Interviewer: The target is the DUF4258 domain-containing protein from Acidiferrobacter sp. SPIII_3.

Target sequence: MDCSEVKFSGHAVQRMFERDIPKAAIMAIINNGEIIQHYPSGVSVLILGFAGNRPLHVVVARLPEGGTCLVVTTYVPDPQIWSDDYRSRRTP

Starting nanobody, numbered sequentially: QVQLVESGGGLVQAGGSLRLSCVVSGSIDSISIFGWYRQAPGKQRELVAAIVDDRFAGYVDSVKGRFTISKDNAKKTVYLQMNSLKPEDTADYFCNLDQFGDHPEDVWGQGTQVTVSS

Predicted complex (target, then binder):
């Protein structure tokens, strides 16, 4: 994902702290991860990446006005909810 | 279930102002993206403004400086203040909510009509 500037919401910072996710891992995922979903609003995407062997989902919003990206939240995908490759939700 | 209801539309002269409201019913998790969208006759729905975490707002160029998105958490309401209205702003206006995590829902309101006369 091509961002000229990356900002973090307060919510994202809290989740990174709680889940021991370093900022460098989030930045690497934004730059090199796979966009696996575009949310229906059209302003945010779900990015899949990895910190070592640990899968991470990162929600990034690109508000209107170009290259600034906002990290909205991040989490470890729950294997009971997400497919084995972490790209699709399992059907309930 | 989360539901969105828009209101505040109407007929206004060019240069006038309106404030749209989007009342949220149901339970909202701690982080969401709210957006205002519009659809003019014969056109596709387009983003107007979005707000994240009550602090990060963005606007498309055609409304920047004239429109303001805001949120009142106590009233569970998202607003769009529209100033210096132009005939080109005539459209149905919709609010939308993105939620994230285990069970994201794509939630849209039914819309409110804004008509700006020249």
């Amino acid at each position: 994902m091509d961002c000229s500037e990356v900002k973090f919401s307060g919510h994202a910072v809290q989740r990174m702290f709680e889940r021991d996710i370093p900022k460098a891992a989030i930045m690497a995922i934004i730059n090199n991860g796979e966009i696996i979903q575009h949310y229906p609003s059209g302003v945010s995407v779900l990015i899949l990446g990895f910190a070592g062997n640990r899968p991470l989902h990162v929600v990034v919003a690109r508000l209107p006005e170009g290259g600034t990206c906002l990290v909205v939240t991040t989490y470890v995908p729950d294997p009971q909810i997400w497919s084995d490759d972490y790209r699709s939700r399992r059907t309930p | 279930q989360v539901q969105l209801v828009e209101s505040g539309g109407g007929l206004v002269q060019a240069g006038g102002s309106l404030r749209l409201s989007c009342v949220v019913s149901g339970s909202i998790d701690s982080i969401s993206i709210f957006g205002w969208y519009r659809q003019a006759p014969g056109k596709q729905r387009e983003l107007v403004a979005a707000i994240v975490d009550d602090r990060f707002a963005g606007y498309v160029d055609s409304v920047k400086g004239r429109f303001t998105i805001s949120k009142d958490n106590a009233k569970k309401t998202v607003y769009l203040q529209m100033n210096s209205l132009k005939p080109e702003d005539t459209a149905d206006y919709f609010c939308n909510l993105d939620q994230f995590g285990d069970h994201p829902e794509d939630v849209w309101g039914q819309g409110t009509q804004v008509t700006v006369s020249s």

Designer: Every structure here, and every gain, loss or tie, is a computational estimate rather than a measurement.

Interviewer: The first trial pairs F100L and G101L in the binder's CDR3. Phe100 rests against target Tyr39, Val59 and Val72, and Gly101's backbone hydrogen-bonds to target Arg89. What happens?

Designer: The pair is predicted to be harmful. Both leucines keep those partners, and Leu101 adds target Tyr75, but binder Asp98 loses some contact with target Ser41. Either mutation could be responsible.

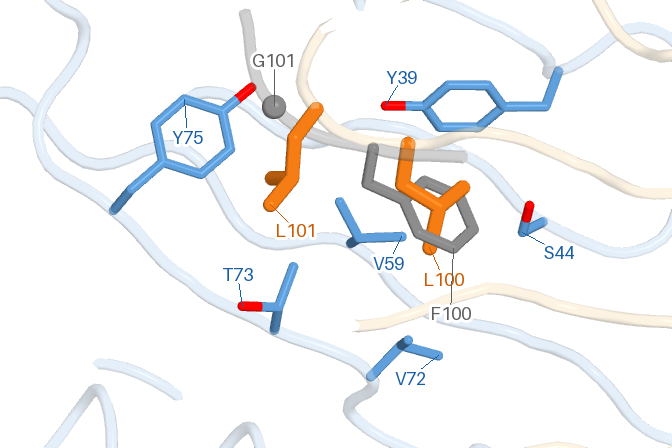
F100L and G101L near target Tyr39, Val59, Val72 and Tyr75, with old side chains gray, new ones orange and target residues blue. Here and below, any dashes link polar atoms that lie close in one sampled model; some don't hold up in repeat predictions, and the text doesn't count them.

Interviewer: What about Y59R in CDR2, where the tyrosine only grazes target Pro64 and Glu65?

Designer: It is computed to be neutral and is not kept. Arg59 forms a salt bridge with Glu65, but a charge pair at the rim may be worth little.

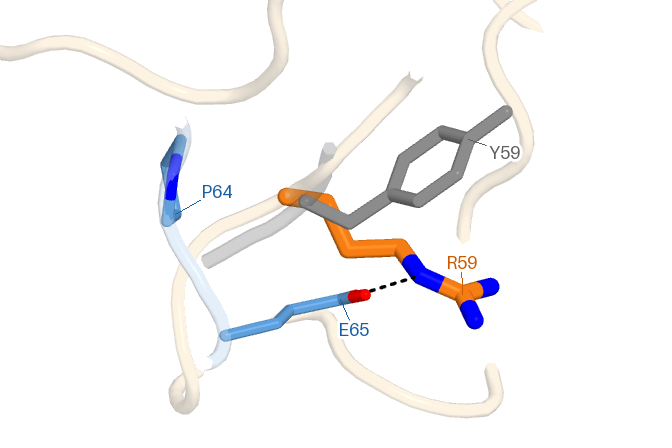
Y59R beside target Pro64 and Glu65.

Interviewer: And D53A? This CDR2 aspartate lightly brushes target Ser9, Gly10 and His11.

Designer: That makes a poorer predicted binder. Ala53 has no lasting target contact. The aspartate may help shape its loop, though such faint contacts explain little.

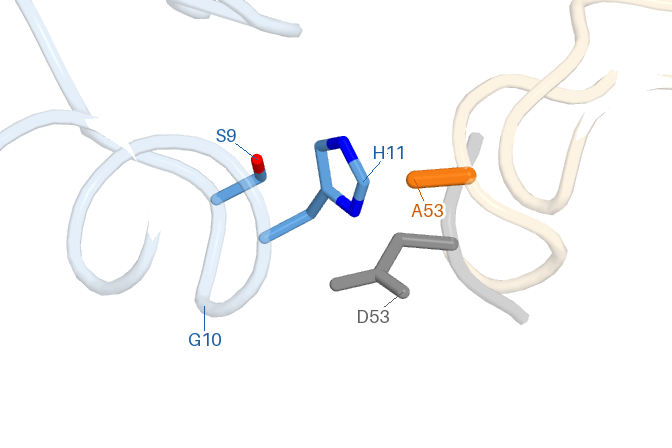
D53A near target Ser9, Gly10 and His11.

Interviewer: N96V and F100S come together in CDR3. Asn96 skims target Ser41, while Phe100 covers target Tyr39, Val59 and Val72.

Designer: The combination is computed to be unfavorable. Val96 drops out of contact, and Ser100 hardly reaches Tyr39 and Val59. Serine probably leaves this hydrophobic patch underfilled, although its effect is not isolated.

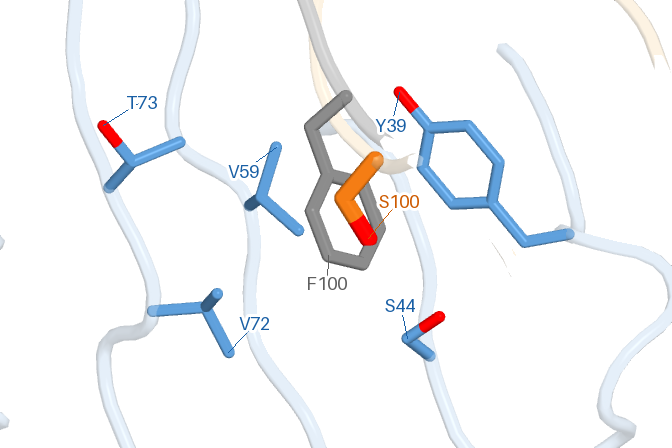
F100S facing target Tyr39, Val59 and Val72.

Interviewer: How do R55D and G58E fare in CDR2? Arg55 has faint contact with target Ser9 and Gly10, and Gly58 with target Leu63, Pro64 and Glu65.

Designer: They are predicted to be harmful. Asp55 makes no steady contact, and Glu58 lies against Pro64. Extra negative charge near Glu65 could be one cost.

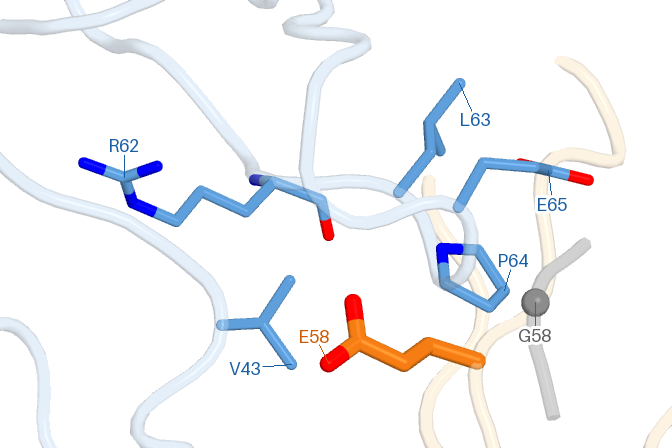
G58E beside target Leu63, Pro64 and Glu65.

Interviewer: D106N changes a CDR3 aspartate that leans on target Pro40. What follows?

Designer: A better predicted binder, which becomes the best design so far. Asn106 still touches Pro40, binder Phe100 gains target Ser44, and binder Gly101's backbone bond moves from target Arg89 to Tyr75. Removing the charge while keeping the shape may help the loop settle.

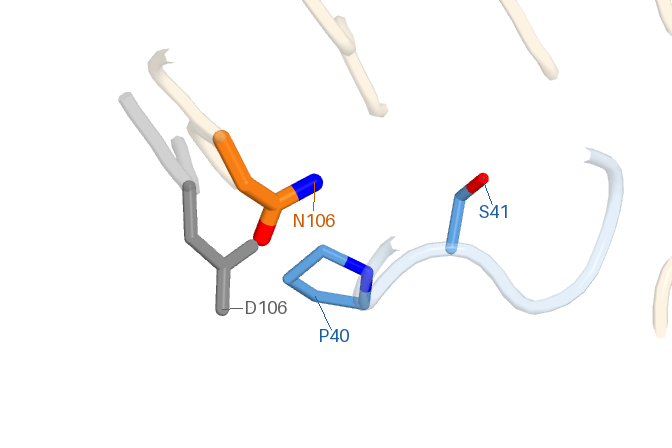
D106N next to target Pro40 and Ser41.

Interviewer: Then come D102E and N106E. Asn106 touches target Pro40. In CDR3, Asp102 contacts target Ile81 and hydrogen-bonds to Trp82, Arg89 and the backbone of Asp78, close to that residue's negative charge.

Designer: These are computed to be strongly unfavorable. Glu102 keeps the charge conflict but loses the bonds to Asp78 and Trp82, while Glu106 stays on Pro40 and restores the charge just removed. Both plausibly contribute.

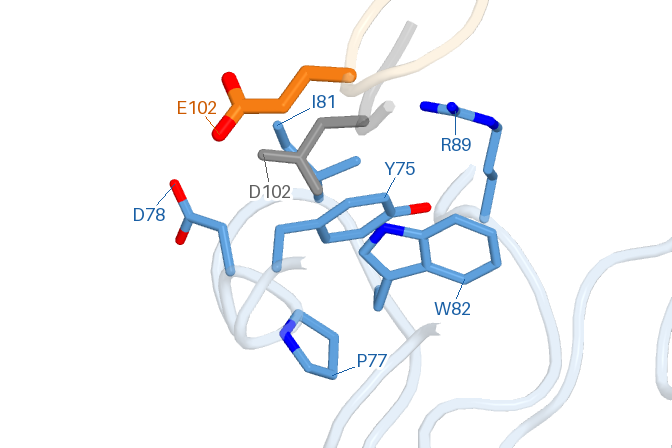
D102E among target Asp78, Ile81, Trp82 and Arg89.

Interviewer: What of A50T with N106A? Ala50, in CDR2, just reaches target Leu63, and Asn106 sits on target Pro40.

Designer: The result is a poorer predicted binder. Ala106 retains Pro40 and Thr50 picks up target Pro64, but binder Ile33 and Val60 lose target Val43 and Pro64, respectively. Threonine's branch might disturb the neighboring packing.

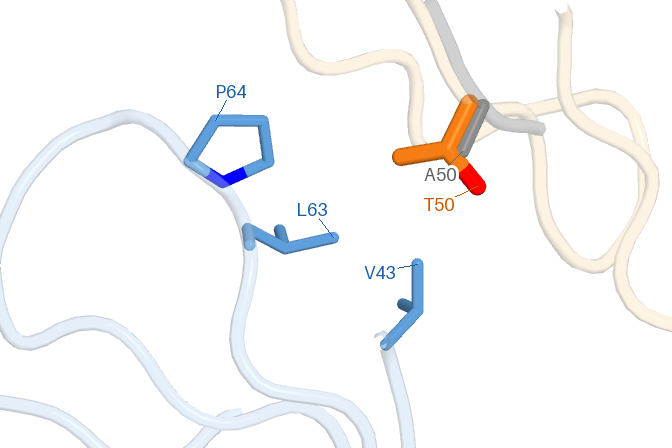
A50T near target Val43, Leu63 and Pro64.

Interviewer: D98W replaces a CDR3 aspartate that hydrogen-bonds to target Ser41. How does that go?

Designer: It is predicted to be very harmful. Trp98 presses against target Tyr39 and Pro40, while binder Ile33, Leu47 and Asp53 all lose contacts. The large ring seems to push the binder out of position.

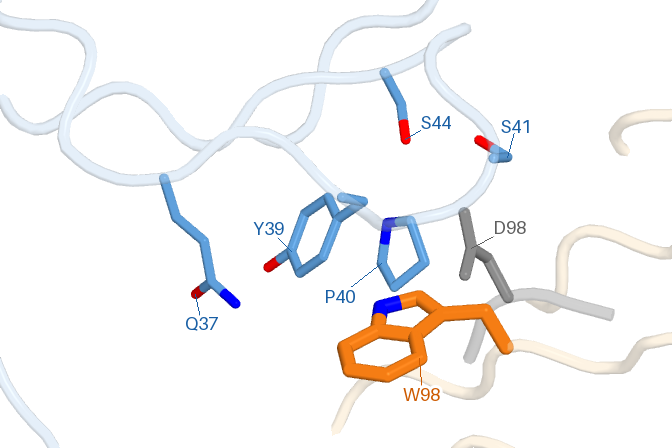
D98W beside target Tyr39, Pro40 and Ser41.

Interviewer: And F100I alone? The phenylalanine now touches target Tyr39, Ser44, Val59 and Val72.

Designer: Isoleucine is computed to be unfavorable. It keeps only Tyr39 and Val59, suggesting that a short, branched side chain cannot span the patch as a ring does.

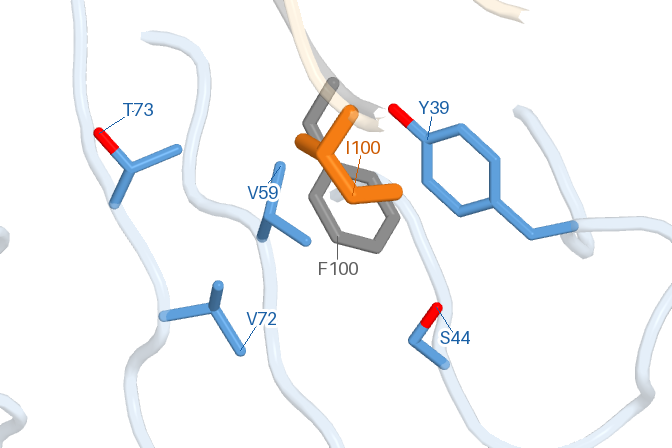
F100I facing target Tyr39, Ser44, Val59 and Val72.

Interviewer: F100Y arrives with D102Q. Phe100 occupies that same patch, and Asp102 sits among target Asp78, Ile81, Trp82 and Arg89.

Designer: Together they are predicted to be helpful, and both join D106N in the best design so far. Tyr100 preserves the packing and adds a hydrogen bond to Ser44. Gln102 bonds to target Trp82 and the backbones of Val76 and Asp78, and lies against Tyr75, Pro77 and Ile81. The new hydroxyl and the relief of repulsion could each help.

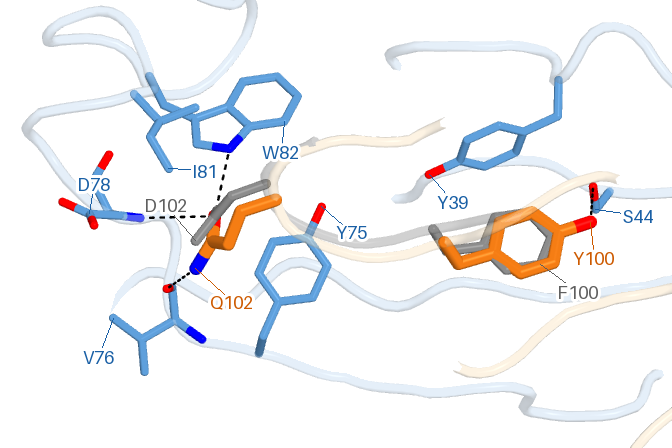
F100Y and D102Q with target Tyr39, Ser44, Val76, Asp78 and Trp82.

Interviewer: What does A57T do in CDR2, where alanine scarcely meets target Leu63?

Designer: It is predicted to be harmless but brings no gain, so alanine stays. Thr57 only brushes target Leu63 and Glu65, probably too lightly to matter.

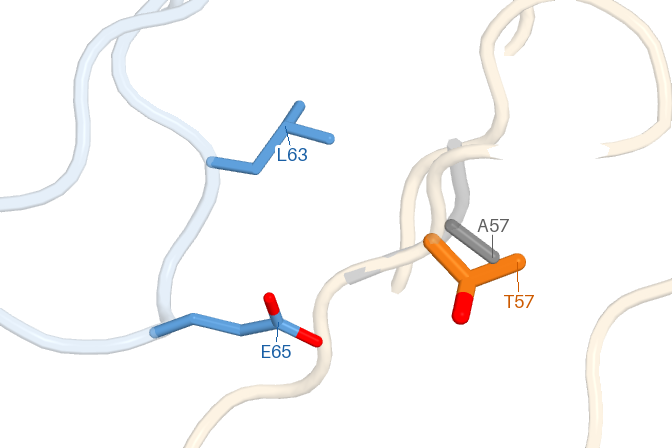
A57T near target Leu63 and Glu65.

Interviewer: Take R55F with Y100M. Arg55 grazes target Gly10, while Tyr100 covers its patch and bonds to target Ser44.

Designer: That gives a poorer predicted binder. Phe55 finds no stable partner, and Met100 holds only target Tyr39 and Val59. Losing the ring is a likely cause, though this pairing cannot establish it.

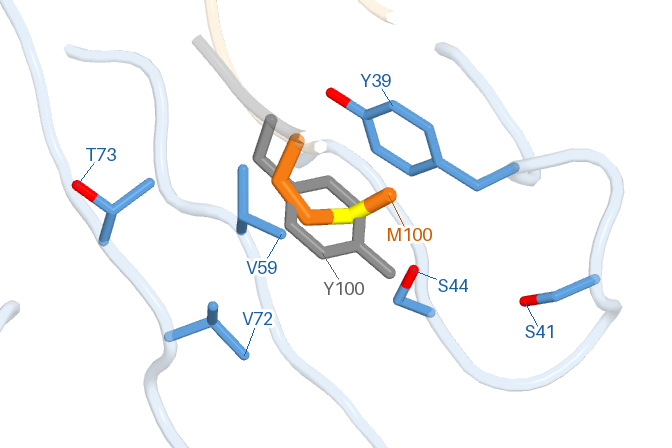
Y100M near target Tyr39, Ser44, Val59 and Val72.

Interviewer: What about G58A and G101A? Gly58 skims target Leu63 and Pro64, and Gly101's backbone bonds to target Tyr75.

Designer: The two are computed to be unfavorable. Ala58 gains packing on target Leu63, Pro64 and Glu65, but Ala101 loses the Tyr75 bond. One or both sites may need glycine's small size or backbone freedom.

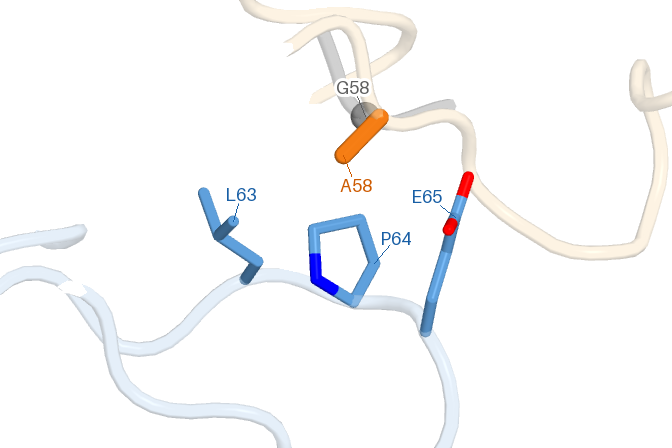
G58A against target Leu63, Pro64 and Glu65.

Interviewer: I31L is paired with G58Y. Ile31, in CDR1, nestles against target His11, Val72 and Thr73, and Gly58 lies just beside target Leu63 and Pro64.

Designer: This is a far poorer predicted binder. Leu31 loses Thr73. Tyr58 contacts Leu63 and Pro64, but binder Val52 and Val60 lose those partners. Crowding is plausible, without ruling out a cost from leucine.

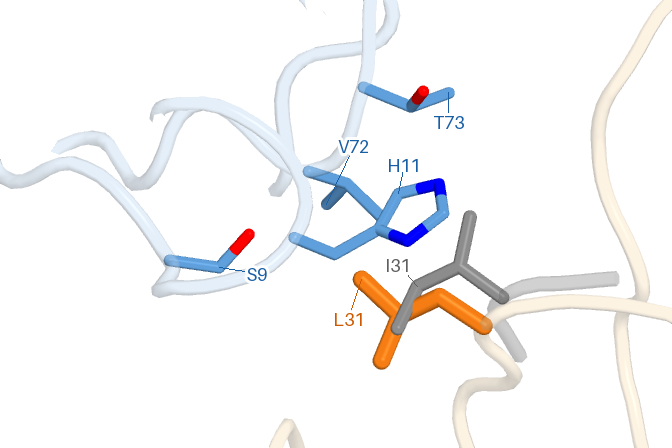
I31L beside target His11, Val72 and Thr73.

Interviewer: How about Y59L and D98Q? Binder Tyr59 grazes target Pro64 and Glu65, and Asp98 hydrogen-bonds to both the side chain and backbone of target Ser41.

Designer: They are computed to be favorable, and both enter the best design so far. Leu59 hardly touches Pro64, and Gln98 trades the Ser41 bonds for packing on target Tyr39. The contacts do not explain the gain, though shedding another negative charge might contribute.

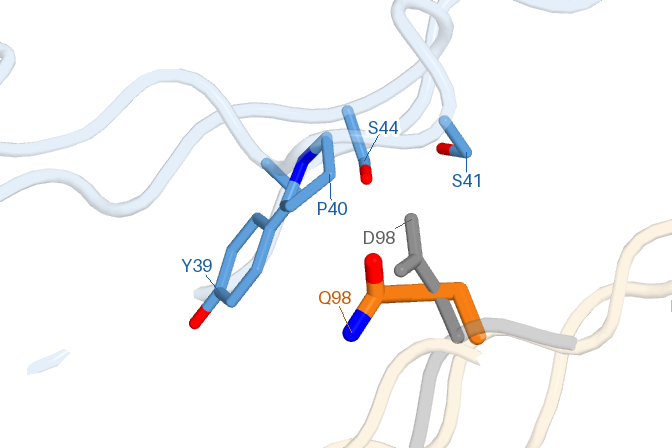
D98Q near target Tyr39, Pro40 and Ser41.

Interviewer: And Y100M by itself? Tyr100 still contacts target Tyr39, Val59 and Val72 and bonds to Ser44.

Designer: On its own it is predicted to be harmful, so tyrosine stays. Met100 gives up Ser44 and Val72, much as isoleucine does, which suggests that hydrophobicity without the ring is insufficient.

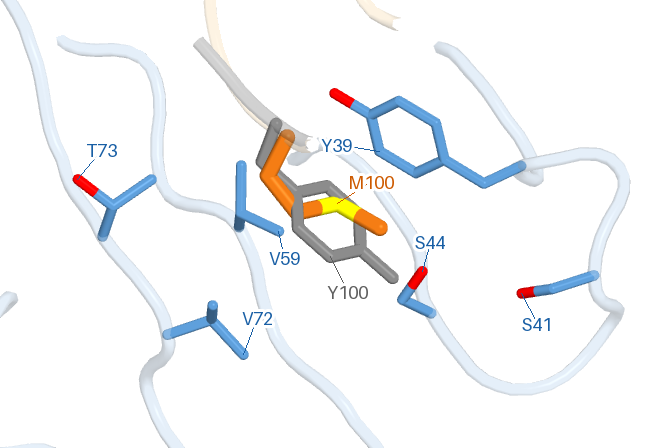
Y100M facing target Tyr39, Ser44, Val59 and Val72.

Interviewer: Which design is best overall?

Designer: The one carrying Y59L, D98Q, F100Y, D102Q and D106N. It is a far better predicted binder than the starting nanobody, with a confidently modelled interface.

Final sequence: QVQLVESGGGLVQAGGSLRLSCVVSGSIDSISIFGWYRQAPGKQRELVAAIVDDRFAGLVDSVKGRFTISKDNAKKTVYLQMNSLKPEDTADYFCNLQQYGQHPENVWGQGTQVTVSS

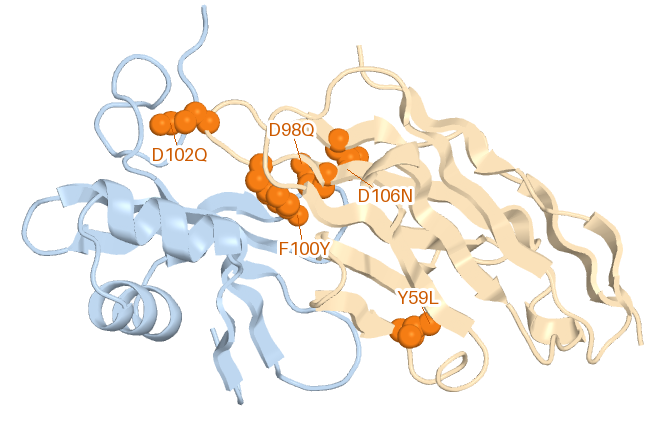
The final complex, with the target pale blue, the binder pale orange and side chains that differ from the start as orange spheres.

Interviewer: So what does this target want from a binder?

Designer: The predictions favor an aromatic ring at binder position 100, covering target Tyr39, Val59 and Val72, with tyrosine also bonding to Ser44. They favor neutral amides in CDR3: Asn106 on target Pro40 and, with less certain individual credit, Gln98 on target Tyr39 and Gln102 beside target Asp78 and Trp82.

Around that loop, the favored design keeps hydrophobic support: binder Ile31 on target His11, Val72 and Thr73; binder Ile33, Leu47 and Val60 on target Val43 and Pro64; and binder Val52 and Phe56 on target Leu70. Binder Tyr37 bonds to target Ser41's backbone, and binder His103 to target Arg89.

The predictions argue against nonaromatic residues at binder position 100, tryptophan at 98, alanine at 53 and acidic residues at 102 and 106. Replacing binder Gly58 or Gly101 also looks risky, though those mutations only appear in pairs.